# Mutating a nanobody against acyl carrier protein

The nanobody covers a largely helical face of a Bacillota acyl carrier protein, where acidic side chains surround exposed leucine, valine and methionine residues. All structures and binding effects described here are computed, and none has been measured.

Target sequence: MVLEKVIELLAEYKECDSSEIKADSTFDELELDSLDTVDLLMSFEDEFNVQLEMSEEIKTVADIVAVIEKQLA

Starting nanobody: QVQLVESGGGLVQAGGSLRLSCTASGYIDGIYIMAWYRQAPGKERELVAAIRSEGSTYYADSVKGRFTISRDNTKNTVSLQMDSLKPEDTAVYYCNAAQKGEYFSERRNFWGQGTQVTVSS

Structure prediction before any mutation:
């Protein structure tokens, strides 16, 4: 549920097919710079009604999904 | 072809306030997010705050409740109100903007020259 929605939002942002994005995809592999990442985090905050912080420890799609799921728990 | 000019930096005592301003000029169509970053001597540049063209904001935890980012779309100006300043806020503050073309692949990123903020104890 969270993973599927995150992938959907990333695909919309990148203007690509959602099948190109996997849970283990890194933001570097998706060619997202730091300001892209901020913009996306704000979109995730709005979608899930949570507060997120940029962190060096968030490198993959799965990492951000884990943070969101923890906040929703 | 976007130029960002920062102003408002300076020397202030701890507990004081400063207001930074950043004005975008040139071919500004398509700018969708602007941000303030800072870099202290010997440290990596870090995001401080960001604001989208529609007004959504993001703040680093270290500045939440003390800093306020705002945007004046009629002047293409983004401001950072910095209150309750601490010595650890001492850094060069940089304005940053992202501009999107017709497609995501055409996006561009621009940086200002930086403005020094020094907070004395």
């Amino acid at each position: 549920m969270v993973l599927e929605k995150v992938i959907e939002l990333l695909a919309e942002y990148k203007e690509c097919d959602s099948s190109e994005i996997k849970a283990d995809s890194t933001f570097d592999e998706l060619e997202l710079d730091s300001l892209d990442t901020v913009d996306l985090l704000m979109s995730f905050e709005d979608e899930f009604n949570v507060q997120l912080e940029m962190s060096e420890e968030i490198k993959t799609v799965a990492d951000i999904v884990a943070v969101i799921e923890k906040q929703l728990a | 072809q976007v130029q960002l000019v920062e102003s408002g930096g300076g020397l202030v005592q701890a507990g004081g306030s400063l207001r930074l301003s950043c004005t975008a000029s040139g071919y500004i169509d398509g700018i969708y997010i602007m941000a303030w970053y800072r870099q202290a001597p010997g440290k990596e540049r870090e995001l401080v705050a960001a604001i989208r063209s529609e007004g959504s904001t993001y703040y680093a935890d270290s500045v939440k409740g003390r800093f306020t980012i705002s945007r004046d779309n009629t002047k293409n100006t983004v401001s950072l109100q910095m209150d309750s300043l601490k010595p650890e806020d001492t850094a060069v503050y940089y304005c940053n903007a992202a501009q999107k073309g017709e497609y995501f692949s055409e996006r561009r990123n621009f940086w200002g020259q930086g403005t020094q903020v020094t907070v004395s104890s």

Numbering runs sequentially along each chain, without an antibody scheme. Each step mutates the baseline, the best nanobody so far, in its binding loops (CDR1 to CDR3).

## Lysine 100 to arginine, asparagine 109 to serine

In CDR3, Lys100 has no stable partner, while Asn109 hydrogen-bonds to target Asp33. Predicted binding is stronger, and both mutations enter the baseline. Arg100 forms a salt bridge with target Glu15, which may outweigh the hydrogen bond that Ser109 gives up.

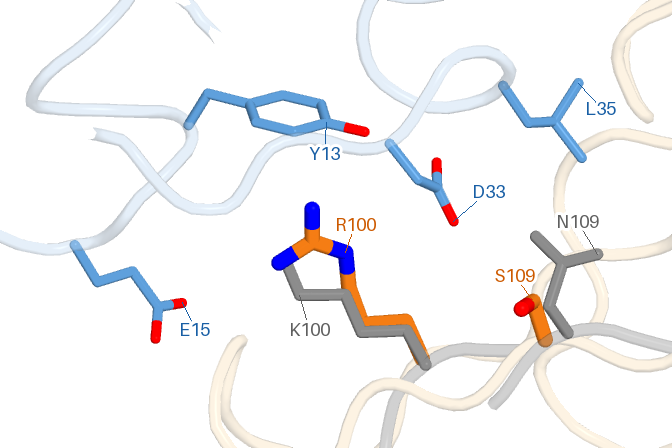
Lysine 100 to arginine and asparagine 109 to serine near target Glu15 and Asp33, with old side chains gray, new ones orange and target residues blue. Dashes in these pictures mark polar contacts in a single prediction; the discussion ignores those that don't recur across predictions.

## Serine 56 to arginine, phenylalanine 104 to threonine, arginine 107 to valine

Ser56 in CDR2 grazes target Met42. In CDR3, Phe104 lies against target Tyr13, Lys14, Leu32 and Asp36, and Arg107 forms salt bridges with target Asp33 and Asp36. The predicted loss is large. No reliable complex emerges, plausibly because aromatic packing and charge pairing disappear together.

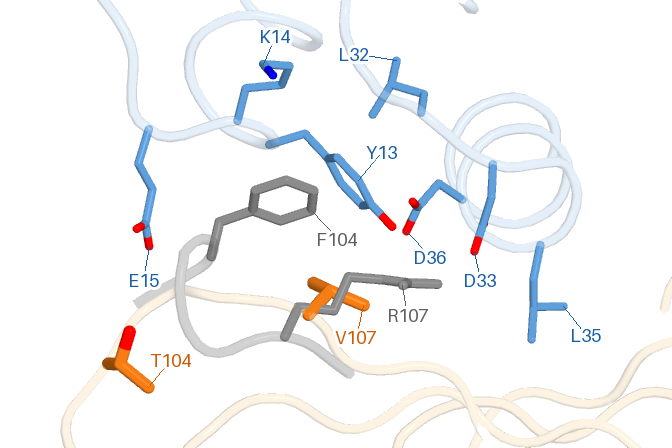
Phenylalanine 104 to threonine and arginine 107 to valine, overlaid on the baseline pose near target Tyr13 and Asp36.

## Tyrosine 58 to valine, arginine 107 to tyrosine

Tyr58 in CDR2 covers target Leu41, Met42 and Met54 and hydrogen-bonds to the Met54 backbone; Arg107 pairs with the target's aspartates. These mutations are predicted to impair binding severely. The variant's placement is uncertain, but valine lacks tyrosine's reach, and tyrosine lacks arginine's charge.

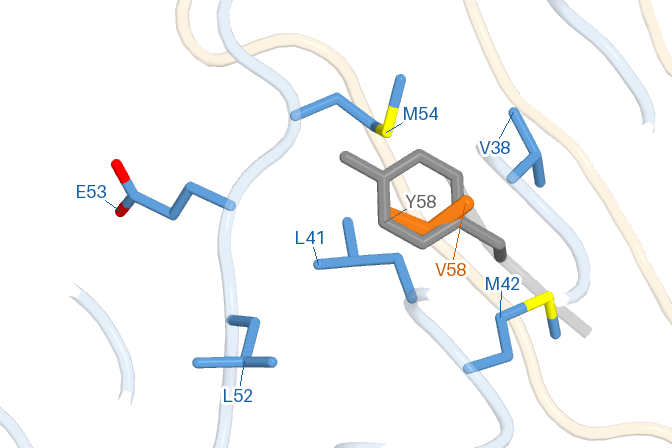
Tyrosine 58 to valine beside target Leu41, Met42 and Met54.

## Asparagine 96 to phenylalanine, arginine 100 to lysine, arginine 107 to glycine

Asn96 in CDR3 rests on target Leu35, while both arginines pair with target acids. Predicted binding is much weaker. Without a dependable model, crowding at position 96 and lost charge at 107 remain only possible causes.

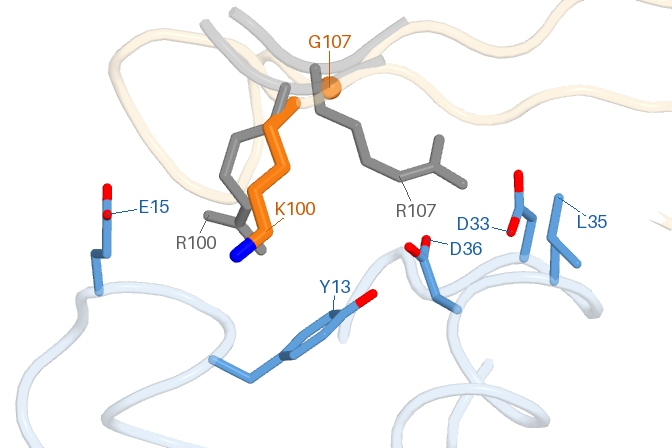
Arginine 107 to glycine and arginine 100 to lysine, overlaid on the baseline pose near target Glu15, Asp33 and Asp36.

## Arginine 52 to valine, tyrosine 58 to serine

Arg52 in CDR2 forms salt bridges with target Asp39 and Asp46, hydrogen-bonds to Ser43 and the Asp39 backbone, and lies along Met42. Tyr58 covers the same target methionine. A large predicted loss follows. The binding mode is unresolved, probably because the short replacements cannot span these contacts.

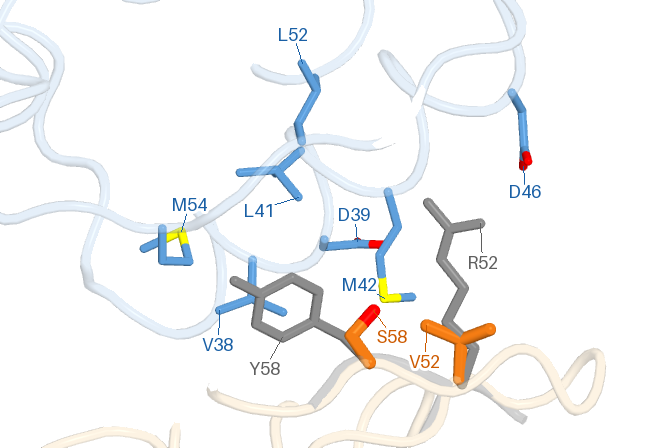
Arginine 52 to valine and tyrosine 58 to serine, overlaid on the baseline pose near target Asp39, Met42 and Asp46.

## Isoleucine 33 to valine, alanine 98 to valine

Ile33 in CDR1 touches target Leu35 and Asp39, and Ala98 in CDR3 meets that same leucine. The pair is predicted to be strongly deleterious. No trustworthy contacts are available to explain why such conservative mutations cost so much.

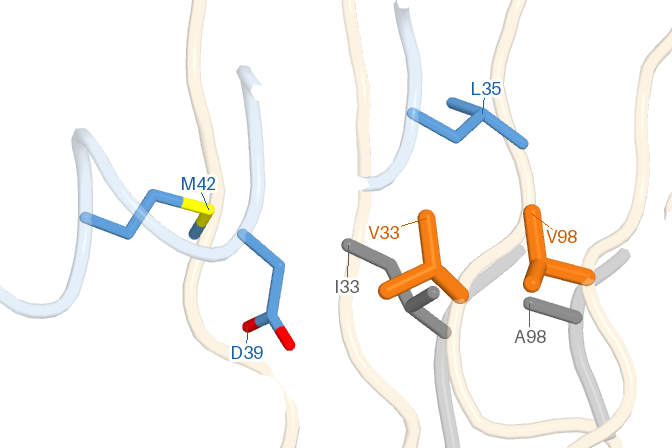
Isoleucine 33 and alanine 98 to valine near target Leu35 and Asp39.

## Tyrosine 58 to leucine, phenylalanine 104 to tyrosine, arginine 107 to threonine

The original residues engage the target around Met42, Tyr13 and Asp36, respectively. Predicted binding weakens. The variant docks uncertainly, perhaps for want of the Tyr58 hydroxyl and the Arg107 charge.

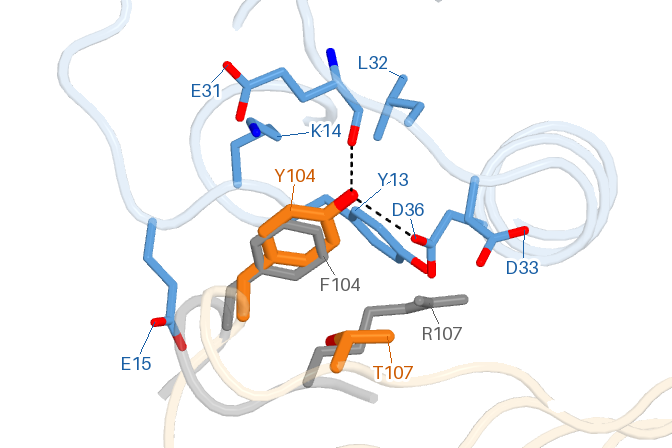
Phenylalanine 104 to tyrosine and arginine 107 to threonine near target Tyr13 and Asp36.

## Tyrosine 32 to leucine, arginine 52 to asparagine, tyrosine 103 to arginine

Tyr32 in CDR1 hydrogen-bonds to target Tyr13 and Asp36, Arg52 bridges target Asp39 and Asp46, and Tyr103 in CDR3 brushes target Glu15. The result is a predicted loss. Leu32 has no lasting contact, Asn52 keeps only target Met42, and Arg103 remains peripheral. Framework Tyr37 also leaves target Ser34, though the missing polar bonds are the likelier cause.

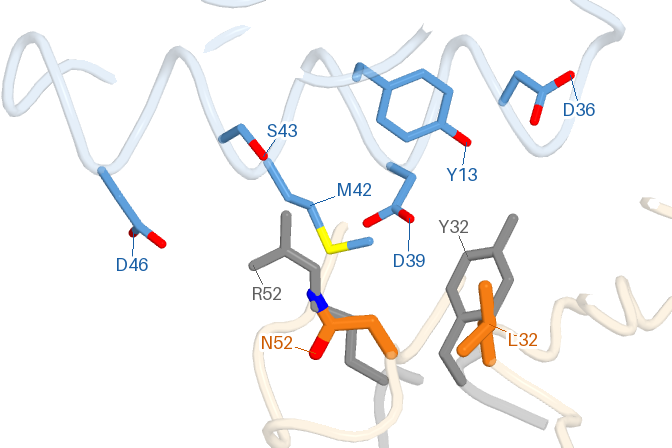
Arginine 52 to asparagine and tyrosine 32 to leucine near target Tyr13, Asp39 and Asp46.

## Arginine 52 to lysine, tyrosine 58 to glutamate

Arg52 pairs with target acids, and Tyr58 covers the target's methionines. Predicted binding falls sharply, with no well-defined complex. Lysine may not reproduce arginine's branching hydrogen bonds, and glutamate probably suits a hydrophobic patch on an acidic protein poorly.

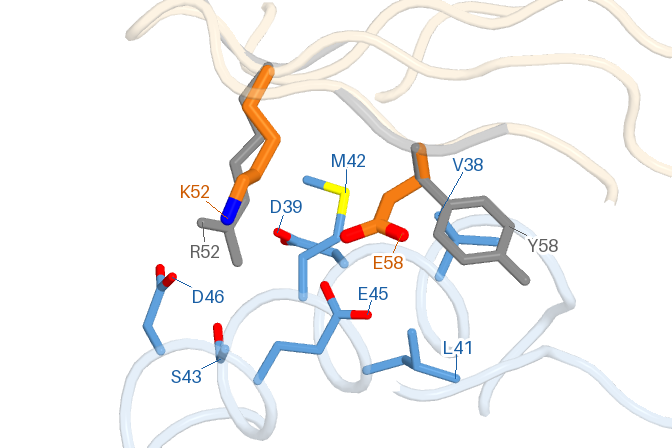
Arginine 52 to lysine and tyrosine 58 to glutamate, overlaid on the baseline pose near target Asp39, Met42 and Glu45.

## Tyrosine 32 to tryptophan, arginine 107 to glycine

Tyr32 and Arg107 both bond to target Asp36. The mutations are predicted to impair binding. Trp32 leans on target Asp39, and Gly107 has no stable partner. Framework Tyr37 and Leu47 gain contacts with target Ser34 and Met54, apparently too little to replace the lost polar bonds.

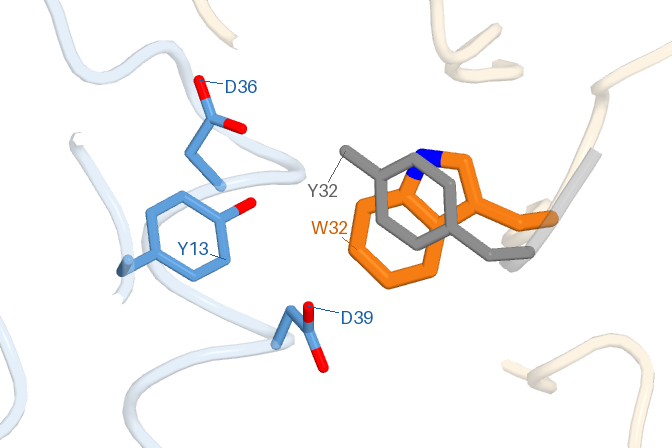
Tyrosine 32 to tryptophan near target Tyr13, Asp36 and Asp39.

## Serine 56 to lysine, alanine 98 to tryptophan, phenylalanine 104 to isoleucine

Ser56 skims target Met42, Ala98 touches target Leu35, and Phe104 nestles against target Tyr13 and Leu32. Predicted binding is far weaker. No reliable arrangement is found; tryptophan may be too bulky, and isoleucine may replace a flat ring poorly.

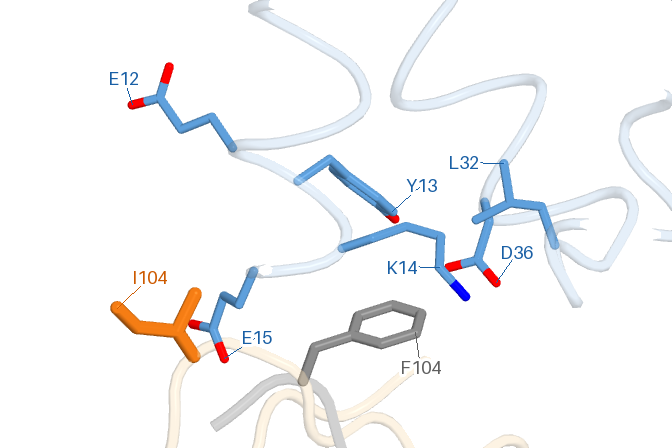
Phenylalanine 104 to isoleucine, overlaid on the baseline pose near target Tyr13, Lys14 and Leu32.

## Tyrosine 32 to histidine, alanine 98 to leucine, tyrosine 103 to asparagine

Tyr32 bonds to target Tyr13 and Asp36, Ala98 meets target Leu35, and Tyr103 grazes target Glu15. The combination is predicted to be beneficial and becomes the baseline. His32 hydrogen-bonds to target Asp39, Leu98 offers target Leu35 a larger hydrophobic partner, and Asn103 stays peripheral. Either of the first two could compensate as Phe104 loses target Asp36 and Arg107 loses its bridge to target Asp33.

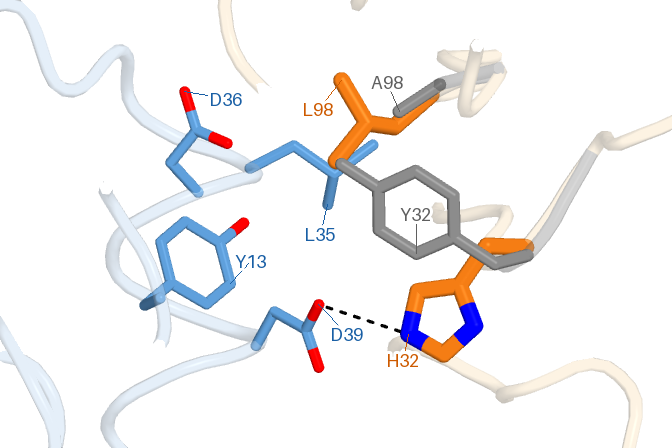
Tyrosine 32 to histidine and alanine 98 to leucine near target Leu35 and Asp39.

## Tyrosine 58 to asparagine, arginine 100 to isoleucine

Tyr58 covers its hydrophobic patch and bonds to the backbone of target Leu52 and Met54, while Arg100 now only skims target Tyr13 and Asp39. A predicted loss results. Asn58 keeps target Met42 and bonds to target Glu45, and Ile100 makes little contact. Reduced packing and lost backbone bonds probably contribute.

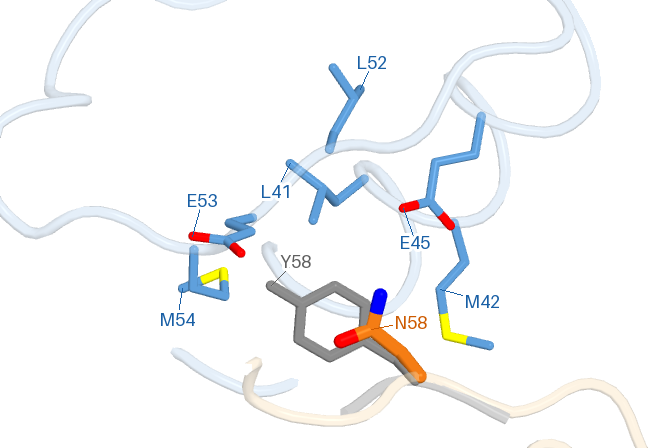
Tyrosine 58 to asparagine near target Met42, Glu45 and Met54.

## Threonine 57 to leucine, phenylalanine 104 to tyrosine, serine 109 to threonine

Thr57 in CDR2 and Ser109 lightly touch target Met42 and Asp33, respectively; Phe104 rests on target Tyr13, Lys14 and Leu32. Predicted binding is weaker. Tyr104 trades target Leu32 for Glu15 packing and a bond to the Glu31 backbone. Thr109 bonds to target Asp33, Leu57 stays marginal, and Ile33 shifts from target Asp39 to Val38. The added hydrogen bonds may not repay the altered packing.

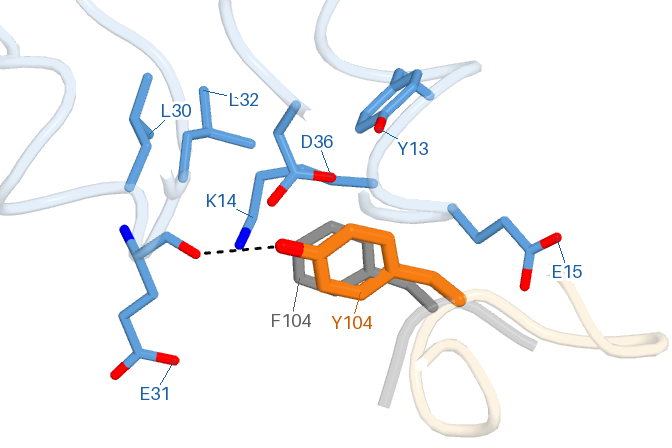
Phenylalanine 104 to tyrosine near target Tyr13, Glu31 and Leu32.

## Histidine 32 to tyrosine, glutamate 102 to arginine, serine 109 to asparagine

His32 bonds to target Asp39, while Glu102 and Ser109 in CDR3 graze target Glu15 and Asp33. This step is predicted to be deleterious. Asn109 regains its bond to target Asp33 and Arg102 finds no salt bridge. Tyr32 scarcely meets target Asp39, suggesting that the histidine's bond matters.

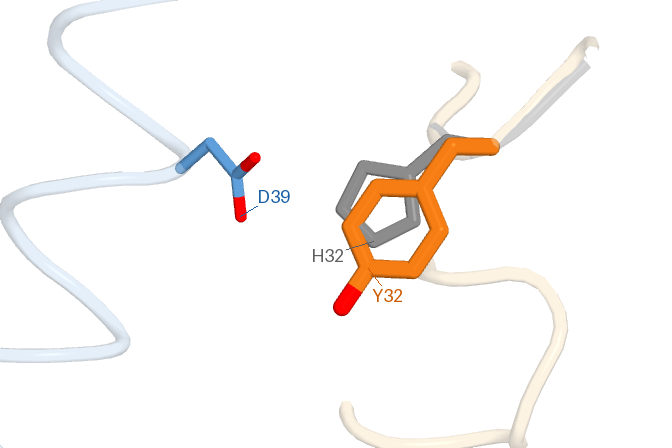
Histidine 32 to tyrosine beside target Asp39.

## Arginine 52 to serine, threonine 57 to serine

Arg52 links target Asp39, Ser43 and Asp46, whereas Thr57 merely brushes target Met42. Predicted binding drops steeply. Both serines only graze that methionine, so the vanished arginine network is the likely cause.

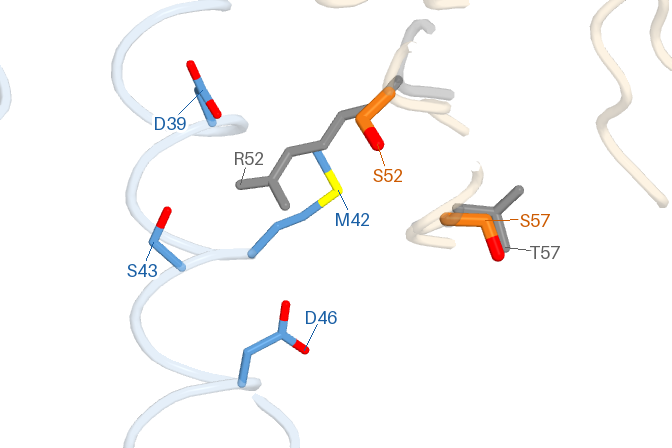
Arginine 52 and threonine 57 to serine near target Asp39, Met42 and Asp46.

## Isoleucine 28 to threonine, isoleucine 33 to leucine, asparagine 96 to threonine

Ile28 in CDR1 has no persistent contact, Ile33 touches target Leu35 and Asp39, and Asn96 meets target Leu35. The step brings a predicted gain, and all three mutations are kept. Leu33 now lies against target Val38 and Asp39, Thr96 retains target Leu35, and Thr28 remains free. Tyr37 exchanges its bond to target Ser34 for packing against Leu35, Leu98 reaches target Asp39, and Ser109 bonds to target Asp33. A better overall fit may explain the gain.

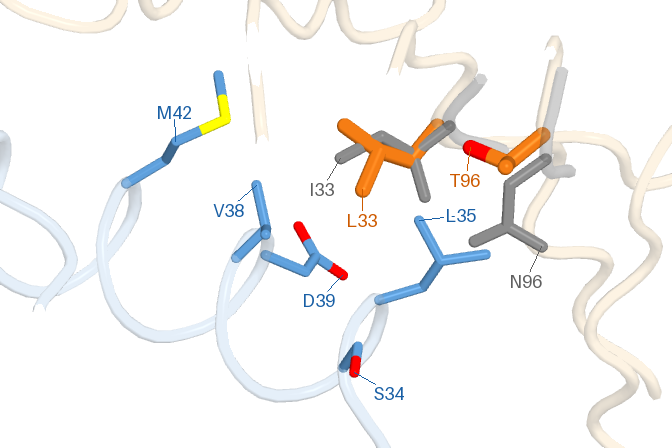
Isoleucine 33 to leucine and asparagine 96 to threonine near target Leu35, Val38 and Asp39.

## Leucine 33 to proline, arginine 52 to serine, serine 56 to arginine

Leu33 contacts target Val38 and Asp39, Arg52 holds its polar network, and Ser56 skims target Met42. The predicted loss is large. Arg56 pairs with target Asp46, but Ser52 makes little contact, Pro33 loses target Val38, and His32 and Tyr37 release target Asp39 and Leu35. A relocated charge apparently cannot offset these losses.

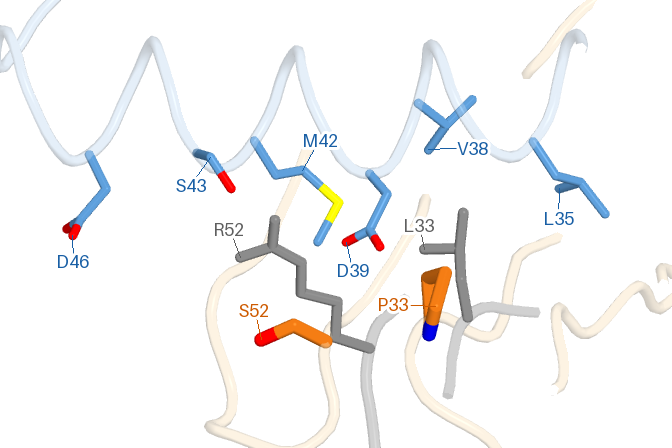
Arginine 52 to serine and leucine 33 to proline near target Val38, Asp39 and Asp46.

## Alanine 50 to glutamine, threonine 96 to leucine, arginine 107 to lysine

Ala50 in CDR2 grazes target Val38 and Met42, Thr96 touches target Leu35, and Arg107 pairs with target Asp36. The mutations are predicted to impair binding greatly. The complex cannot be placed reliably, so crowding at positions 50 and 96 is only a conjecture.

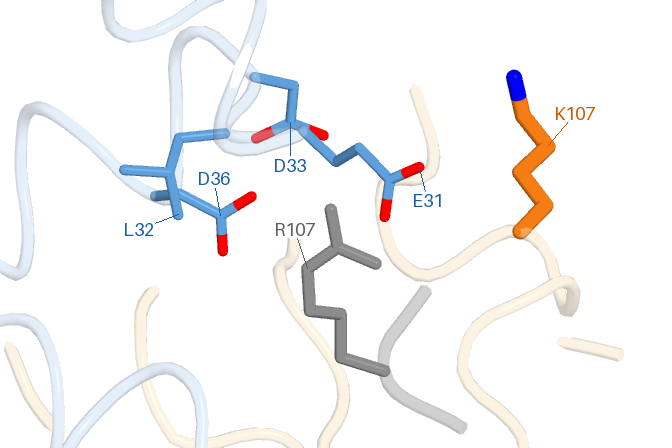
Arginine 107 to lysine, overlaid on the baseline pose near target Asp33 and Asp36.

## What the predictions favor

The best design carries Thr28, His32, Leu33, Thr96, Leu98, Arg100, Asn103 and Ser109. Its predicted binding is far stronger than the starting nanobody's, although the modelled interface has only moderate confidence.

Final nanobody: QVQLVESGGGLVQAGGSLRLSCTASGYTDGIHLMAWYRQAPGKERELVAAIRSEGSTYYADSVKGRFTISRDNTKNTVSLQMDSLKPEDTAVYYCTALQRGENFSERRSFWGQGTQVTVSS

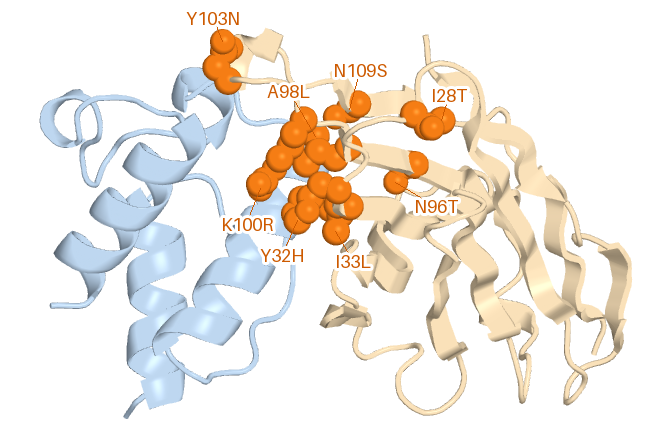
The final complex, with the target pale blue, the nanobody pale orange and mutated side chains as orange spheres.

The predictions favor arginines that meet the target's acids directly: Arg52 at target Asp39 and Asp46, and Arg107 at target Asp36. They also favor two aromatic anchors, Tyr58 on target Leu41, Met42 and Met54, with its backbone hydrogen bond, and Phe104 against target Tyr13, Lys14 and Leu32. Between these, the medium-sized Leu33, Thr96 and Leu98 fit around target Leu35 and Val38, while His32 bonds to target Asp39.

The predictions disfavor shortening the anchors, putting an acid at position 58 or large rings at 96 and 98, and trading central contacts for peripheral positive charge. Because every step combines mutations, these preferences for individual positions remain inferences.